User: The target is an FCD domain-containing protein from Stappiaceae: MAGHVLAGLSDEERHALYLRLIQRLLPGLHGELEHRPLNGELLIRHQVLLQRAHDAERRRGIAGHWTFDANRLIGLAQAVEIAGKLASRL

The starting nanobody, numbered sequentially, is: QVQLQESGGGLVQAGGSLRLSCAASGRTSSIIATAWFRQTPGKEREFVAAISRSGDLILYADSVKGRLTISRGNAKNTVSLQMNVLKPDDTAVYYCAASVRIGGGGYDYWGQGTQVTVSS

Here is the predicted structure of the unmutated complex.
């Protein structure tokens, strides 16, 4: 669980961290947010897509793929959690 | 800015055990996760196990699950790989690797590797 890094963050800090994470992880999602106010429905869609990417990365690791990136897996888990928290506050 | 050094490799009979260590030096506070990979001659390198700095993420490849255990070592900035019930198929050069970038981007730092040879 990546919650220890997220504890104590304000909503504004969570939003900023989310943008940084998705810019590296799934840049298309970052672009959807750059020119729009936060939207709960959009964030829930982001969460679904991020969860799929997380599960795919985890499967690569379980299969022993040399491309597995533990920091990517950690970032995806964090992004899923943040998207859910931001959406719940909207 | 991070150096990694593996130790603990050697020759062991099938069914035996070895404990590998990965010692990090330099700007070690930047490390987010440490992973072990291995490479057998004539084959692609494969992921073995990873542990996050916090210990919250631990992941094993299916090929080693239940036999290998990754953990934070007692010495500072050390990650250990306990290897039990070793098989000849575990023969490989074992590398530790570290990444310092949230969100991935590959592994920035690699050790030189330590040979593990499991005789039948």
């Amino acid at each position: 669980m990546a919650g220890h890094v997220l504890a104590g963050l304000s909503d504004e800090e969570r939003h900023a961290l989310y943008l940084r994470l998705i810019q590296r992880l799934l840049p298309g999602l970052h672009g959807e947010l750059e020119h729009r106010p936060l939207n709960g429905e959009l964030l829930i869609r982001h969460q679904v897509l991020l969860q799929r990417a997380h599960d795919a990365e985890r499967r690569r690791g379980i299969a022993g793929h040399w491309t597995f990136d533990a920091n990517r897996l950690i970032g995806l888990a964090q992004a899923v959690e943040i998207a859910g928290k931001l959406a719940s506050r909207l | 800015q991070v150096q990694l050094q593996e130790s603990g490799g050697g020759l062991v009979q099938a069914g035996g055990s070895l404990r590998l260590s990965c010692a990090a030096s330099g700007r070690t506070s930047s490390i987010i996760a440490t992973a072990w990979f291995r490479q057998t001659p004539g084959k692609e390198r494969e992921f073995v196990a990873a542990i996050s700095r916090s210990g919250d993420l631990i992941l094993y490849a299916d090929s080693v699950k239940g036999r290998l255990t990754i953990s934070r070592g007692n010495a500072k900035n050390t990650v250990s790989l306990q290897m039990n019930v070793l098989k000849p198929d575990d023969t490989a050069v074992y590398y530790c690797a570290a990444s310092v970038r949230i969100g991935g981007g590959g592994y920035d730092y690699w050790g030189q590797g330590t040979q593990v040879t499991v005789s039948s």

Advisor: Every structure and effect described here is computed by a prediction model rather than measured.

User: What does A50V+R101N do to the nanobody?

Advisor: Predicted affinity falls. In CDR2, valine packs against target F68, which alanine only grazes, and CDR3 position 101 keeps its backbone hydrogen bond to target N71. Framework F37 loses contact with target W66, but neither substitution can be singled out. The starting design remains the parent.

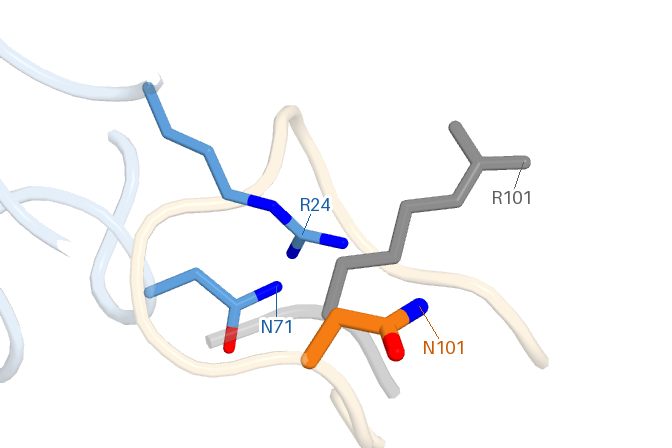
R101N near target R24 and N71, with the old side chain gray, the new one orange and target residues blue. The close-ups each come from a single predicted structure, whose polar contacts are dashed; a bond that most other predictions lack is treated as absent in the text.

User: And G103Q+Y107K, both in CDR3?

Advisor: Computed binding drops sharply, with no reliable pose. The parent's Y107 lies against target F68 and D69 and hydrogen-bonds to the backbone of F68 and A70. Lysine probably cannot replace that ring, while glutamine may crowd the space near target N71.

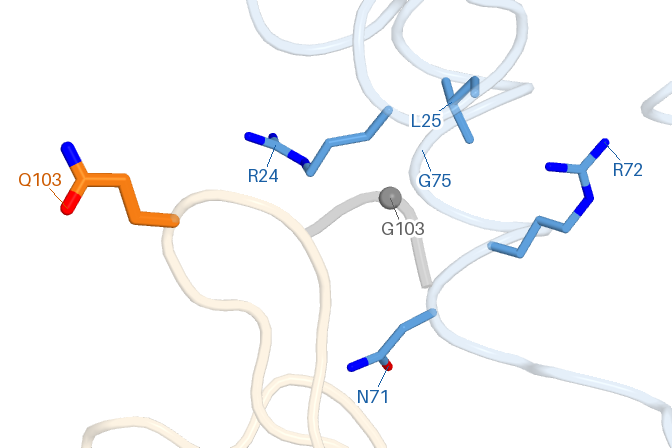
G103Q overlaid on the parent's pose, with target R24, N71 and R72.

User: How about S99N+G106L?

Advisor: This is expected to hurt badly, and the placement becomes uncertain. In the parent's CDR3, S99 hydrogen-bonds to target N71 and the G106 backbone to target D69. Larger side chains could disrupt either bond.

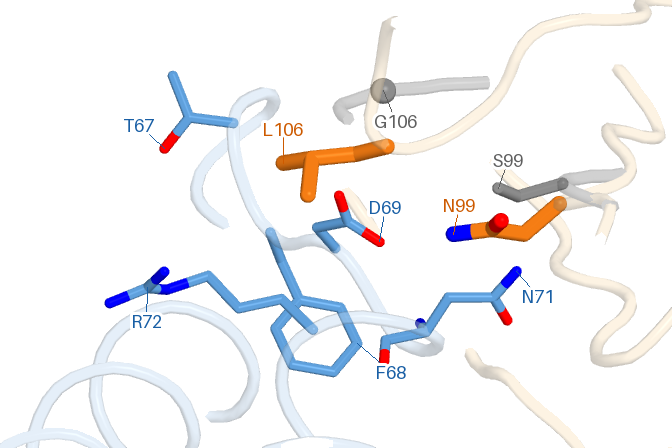
S99N+G106L overlaid on the parent's pose, with target F68, D69 and N71.

User: What happens with I32L+G104D?

Advisor: It scores below the parent. In CDR1, leucine loosens the packing that isoleucine makes on target N71. Aspartate at 104 only brushes target R24 and D69, so it may bring charge to CDR3 without a firm partner.

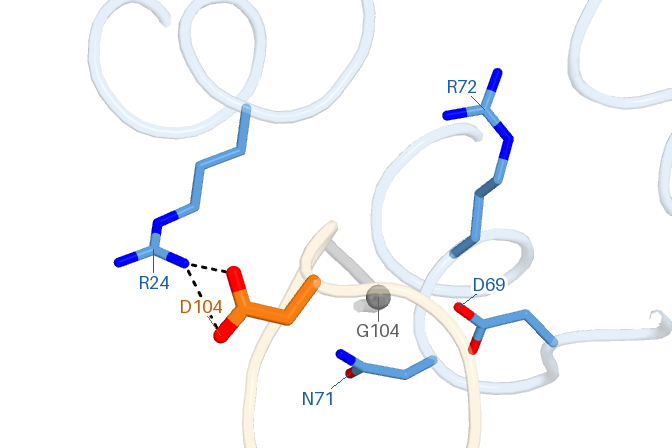
G104D with target R24, D69, N71 and R72.

User: And I32T alone?

Advisor: Predicted affinity rises. Threonine trades packing on target N71 for a hydrogen bond, its hydroxyl plausibly suiting that polar amide. In CDR3, G103 gains a backbone-to-backbone bond with N71, and I102 packs on target I74. This becomes the parent.

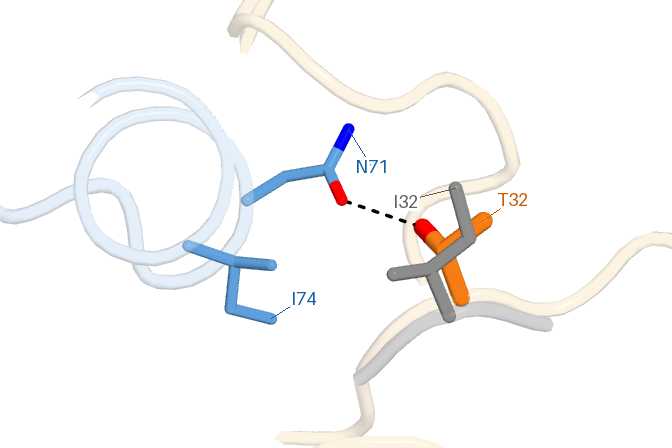
I32T with target N71 and I74.

User: What about S29F in CDR1?

Advisor: Computed binding is essentially unchanged. Neither side chain touches the target consistently, and the parent keeps serine.

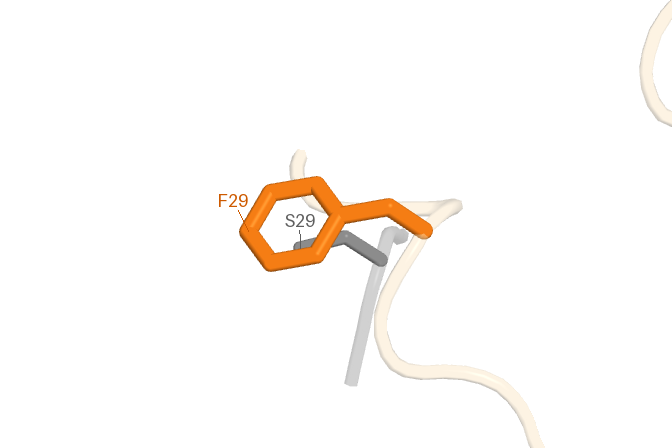
S29F, with no target residue close enough to draw.

User: How does G103Y fare?

Advisor: It is predicted to diminish binding. The ring packs on target L21 and G75, but glycine's backbone bond to target N71 disappears, as does the packing of binder I102 on target I74. Glycine's compactness or flexibility seems worth more than the added surface.

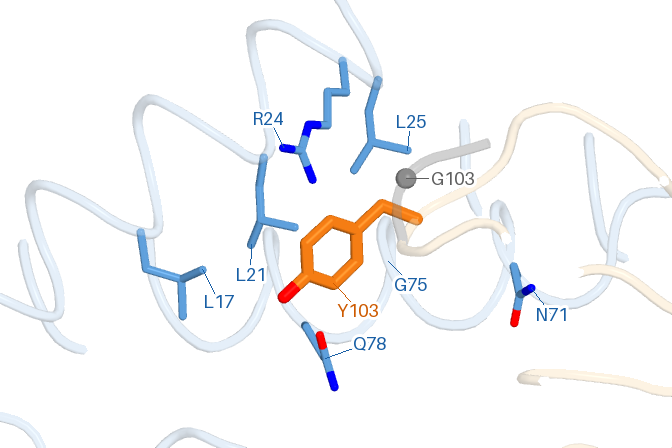
G103Y with target L21, N71 and G75.

User: And T32A+G104L?

Advisor: Predicted affinity falls steeply. Alanine cannot make threonine's hydrogen bond to target N71. Leucine packs on target R24 and bonds to it through the backbone, but binder I102 and G105 lose their backbone bonds to R24 and target D69, respectively. That suggests a displaced CDR3, though either substitution could be responsible.

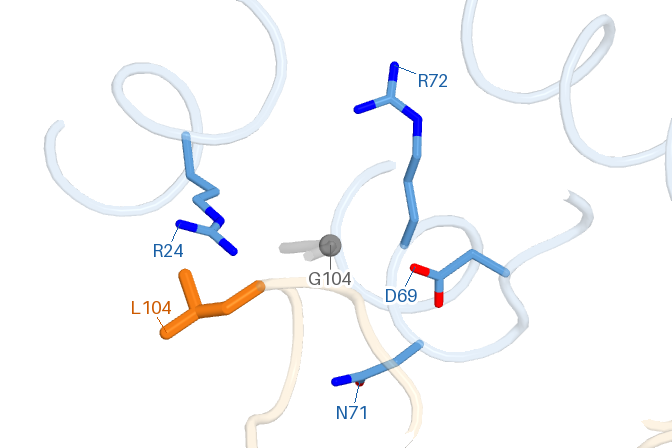
G104L with target R24, D69 and N71.

User: What does S30I+L57M do?

Advisor: Computed binding goes up, making this the parent. In CDR2, methionine keeps leucine's packing on target L73 and I74 and also reaches target M1 and A70. Position 30 has no lasting contact either way, so the longer, flexible methionine is the likelier cause, though it is not tested alone.

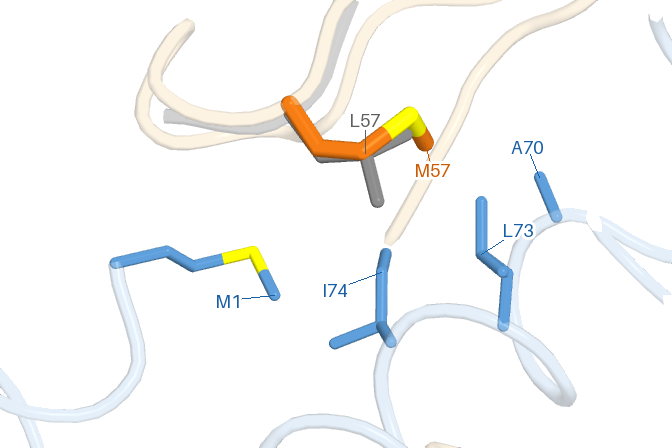
L57M with target M1, A70, L73 and I74.

User: How about A33H+V100N?

Advisor: It scores far below the parent and yields no dependable pose. Both original residues lightly touch target N71, with A33 also near target A70 and I74. Histidine may be too bulky there, or asparagine may unsettle CDR3.

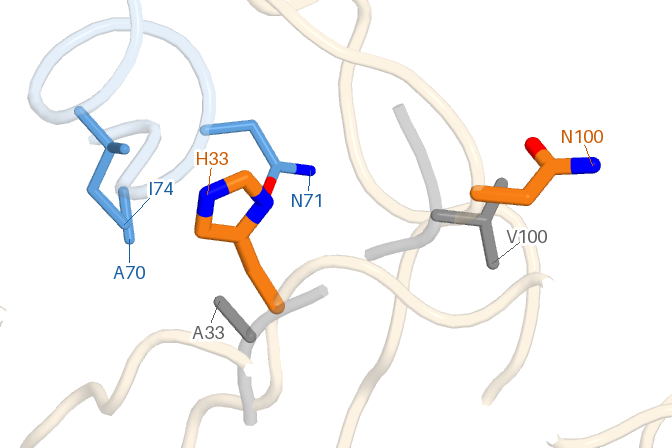
A33H+V100N with target A70, N71 and I74.

User: What does S29F do on the current parent?

Advisor: Predicted affinity holds about level, with position 29 still making no regular contact. Binder I102 gains packing on target Q78, while G105 loses its bond to target D69. The parent stays.

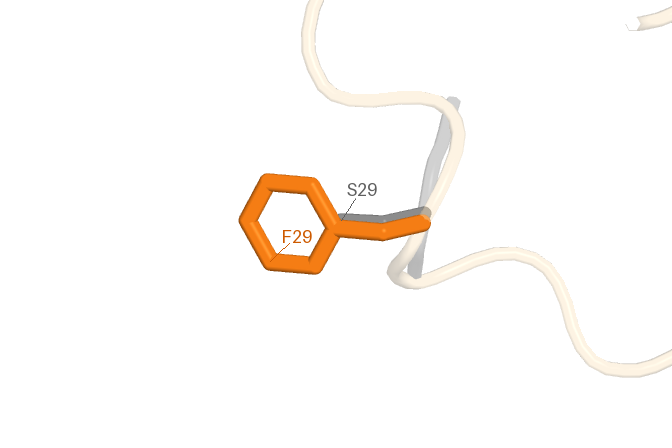
S29F, with no target residue within drawing range.

User: And L59G+I102L?

Advisor: Computed binding plunges, and the pose is unreliable. Glycine removes the CDR2 side chain that packs on target R58, G61 and F68. Leucine branches differently from I102 and may fit less well against target I74. Either could matter.

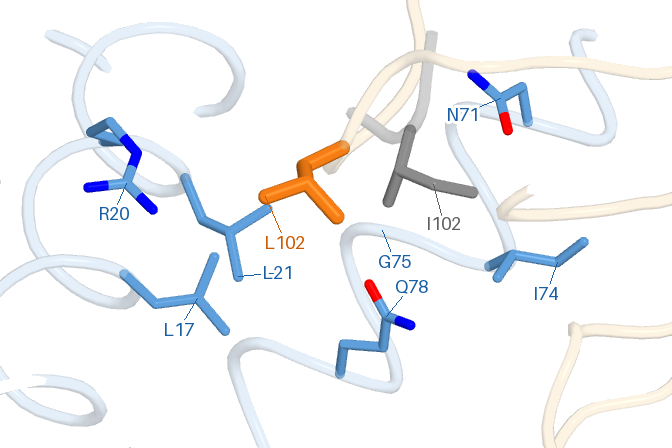
I102L with target L21, I74 and Q78.

User: What about R101S+I102S?

Advisor: The pair is predicted to diminish binding greatly, leaving no trustworthy pose. The parent's R101 packs on target R24 despite their like charges, and I102 bonds to R24 through its backbone while packing on target I74. Serines would give up much of that packing.

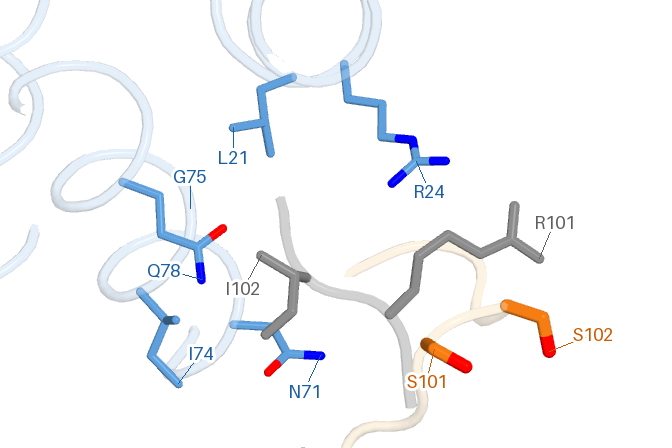
R101S+I102S overlaid on the parent's pose, with target R24, N71 and I74.

User: And R101L+I102V?

Advisor: Predicted affinity falls a long way, again without a clear placement. Hydrophobic side chains that remove the like charge near target R24 do not suffice, so reach and shape may matter, though the two positions cannot be separated.

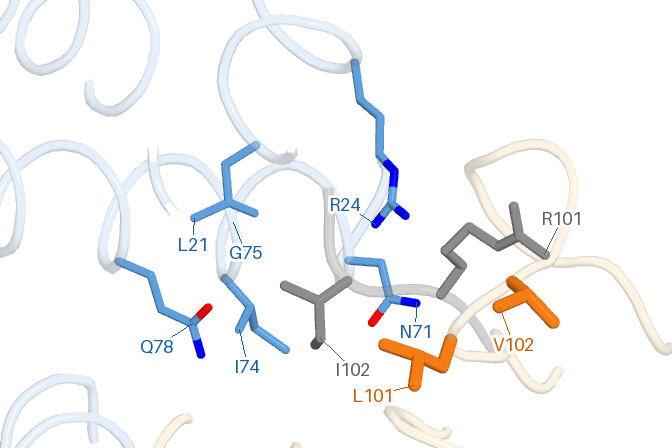
R101L+I102V overlaid on the parent's pose, with target R24, N71 and I74.

User: How does S29F+S99G fare?

Advisor: It is predicted to boost binding and becomes the parent. F29 still has no stable contact and is neutral alone, which points to S99G. Yet glycine gives up serine's hydrogen bond and packing with target N71, and binder R101 loses its backbone bond there too. The contacts do not explain the gain; CDR3 may simply sit more comfortably.

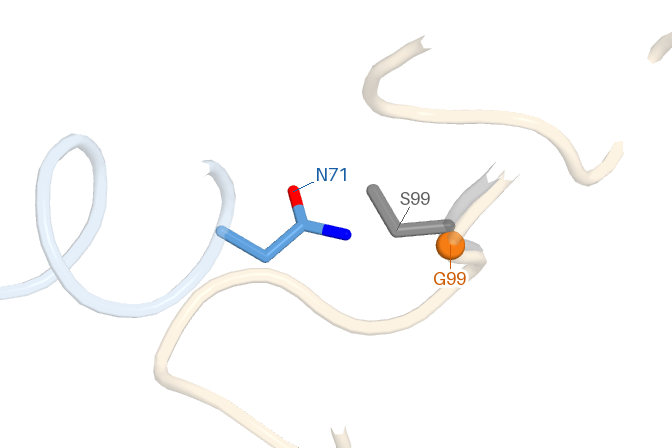
S99G with target N71.

User: And G99N?

Advisor: Computed binding goes down, so glycine stays. Asparagine packs on target N71 and hydrogen-bonds to its backbone, R101 regains its bond to N71, and binder D56 bonds to target M1, while binder S52 loses packing on target I74. With serine also trailing glycine, room at 99 appears more valuable than extra bonds.

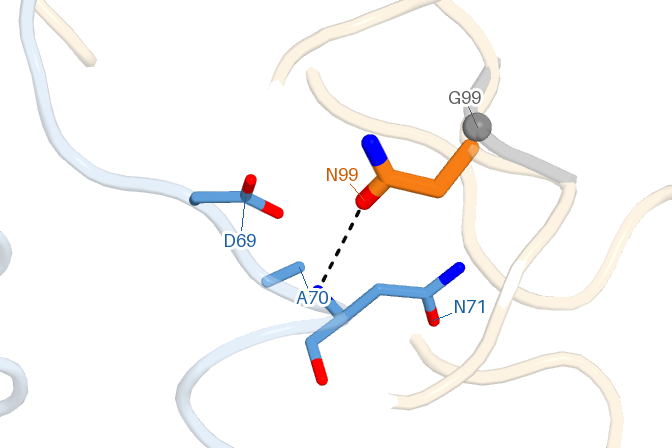
G99N with target D69, A70 and N71.

User: Which design comes out best overall?

Advisor: The one carrying S29F+S30I+I32T+L57M+S99G, which has a confidently modelled interface and predicted affinity far above the start: QVQLQESGGGLVQAGGSLRLSCAASGRTFIITATAWFRQTPGKEREFVAAISRSGDMILYADSVKGRLTISRGNAKNTVSLQMNVLKPDDTAVYYCAAGVRIGGGGYDYWGQGTQVTVSS

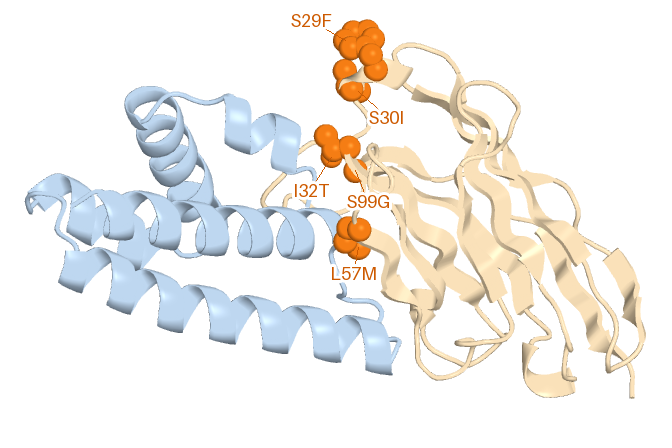
The final complex, with the target pale blue, the binder pale orange and side chains that differ from the start as orange spheres.

User: What does this target want from a binder?

Advisor: The predictions favor a small hydrogen-bonding side chain at binder position 32, facing target N71, and a long, flexible hydrophobic one at 57, over target A70, L73 and I74. Binder F47 and L59 supply aromatic and aliphatic packing around target G61 and F68, while F37 meets target W66 and D62 meets target I62.

In CDR3, they favor glycine at 99 and retaining the glycines from 103 to 106, where the backbone bonds to target N71 and D69. Binder R101 and I102 pack on target R24 and I74, respectively, and Y107 adds a ring and hydrogen bonds around target A70, although these three are only ever replaced in paired substitutions.

The predictions disfavor adding bulk at 99, 103 or 104, changing 101 and 102 together, and the pairs that remove L59 or Y107. Extra contacts are not expected to help when they cost the loop its close fit.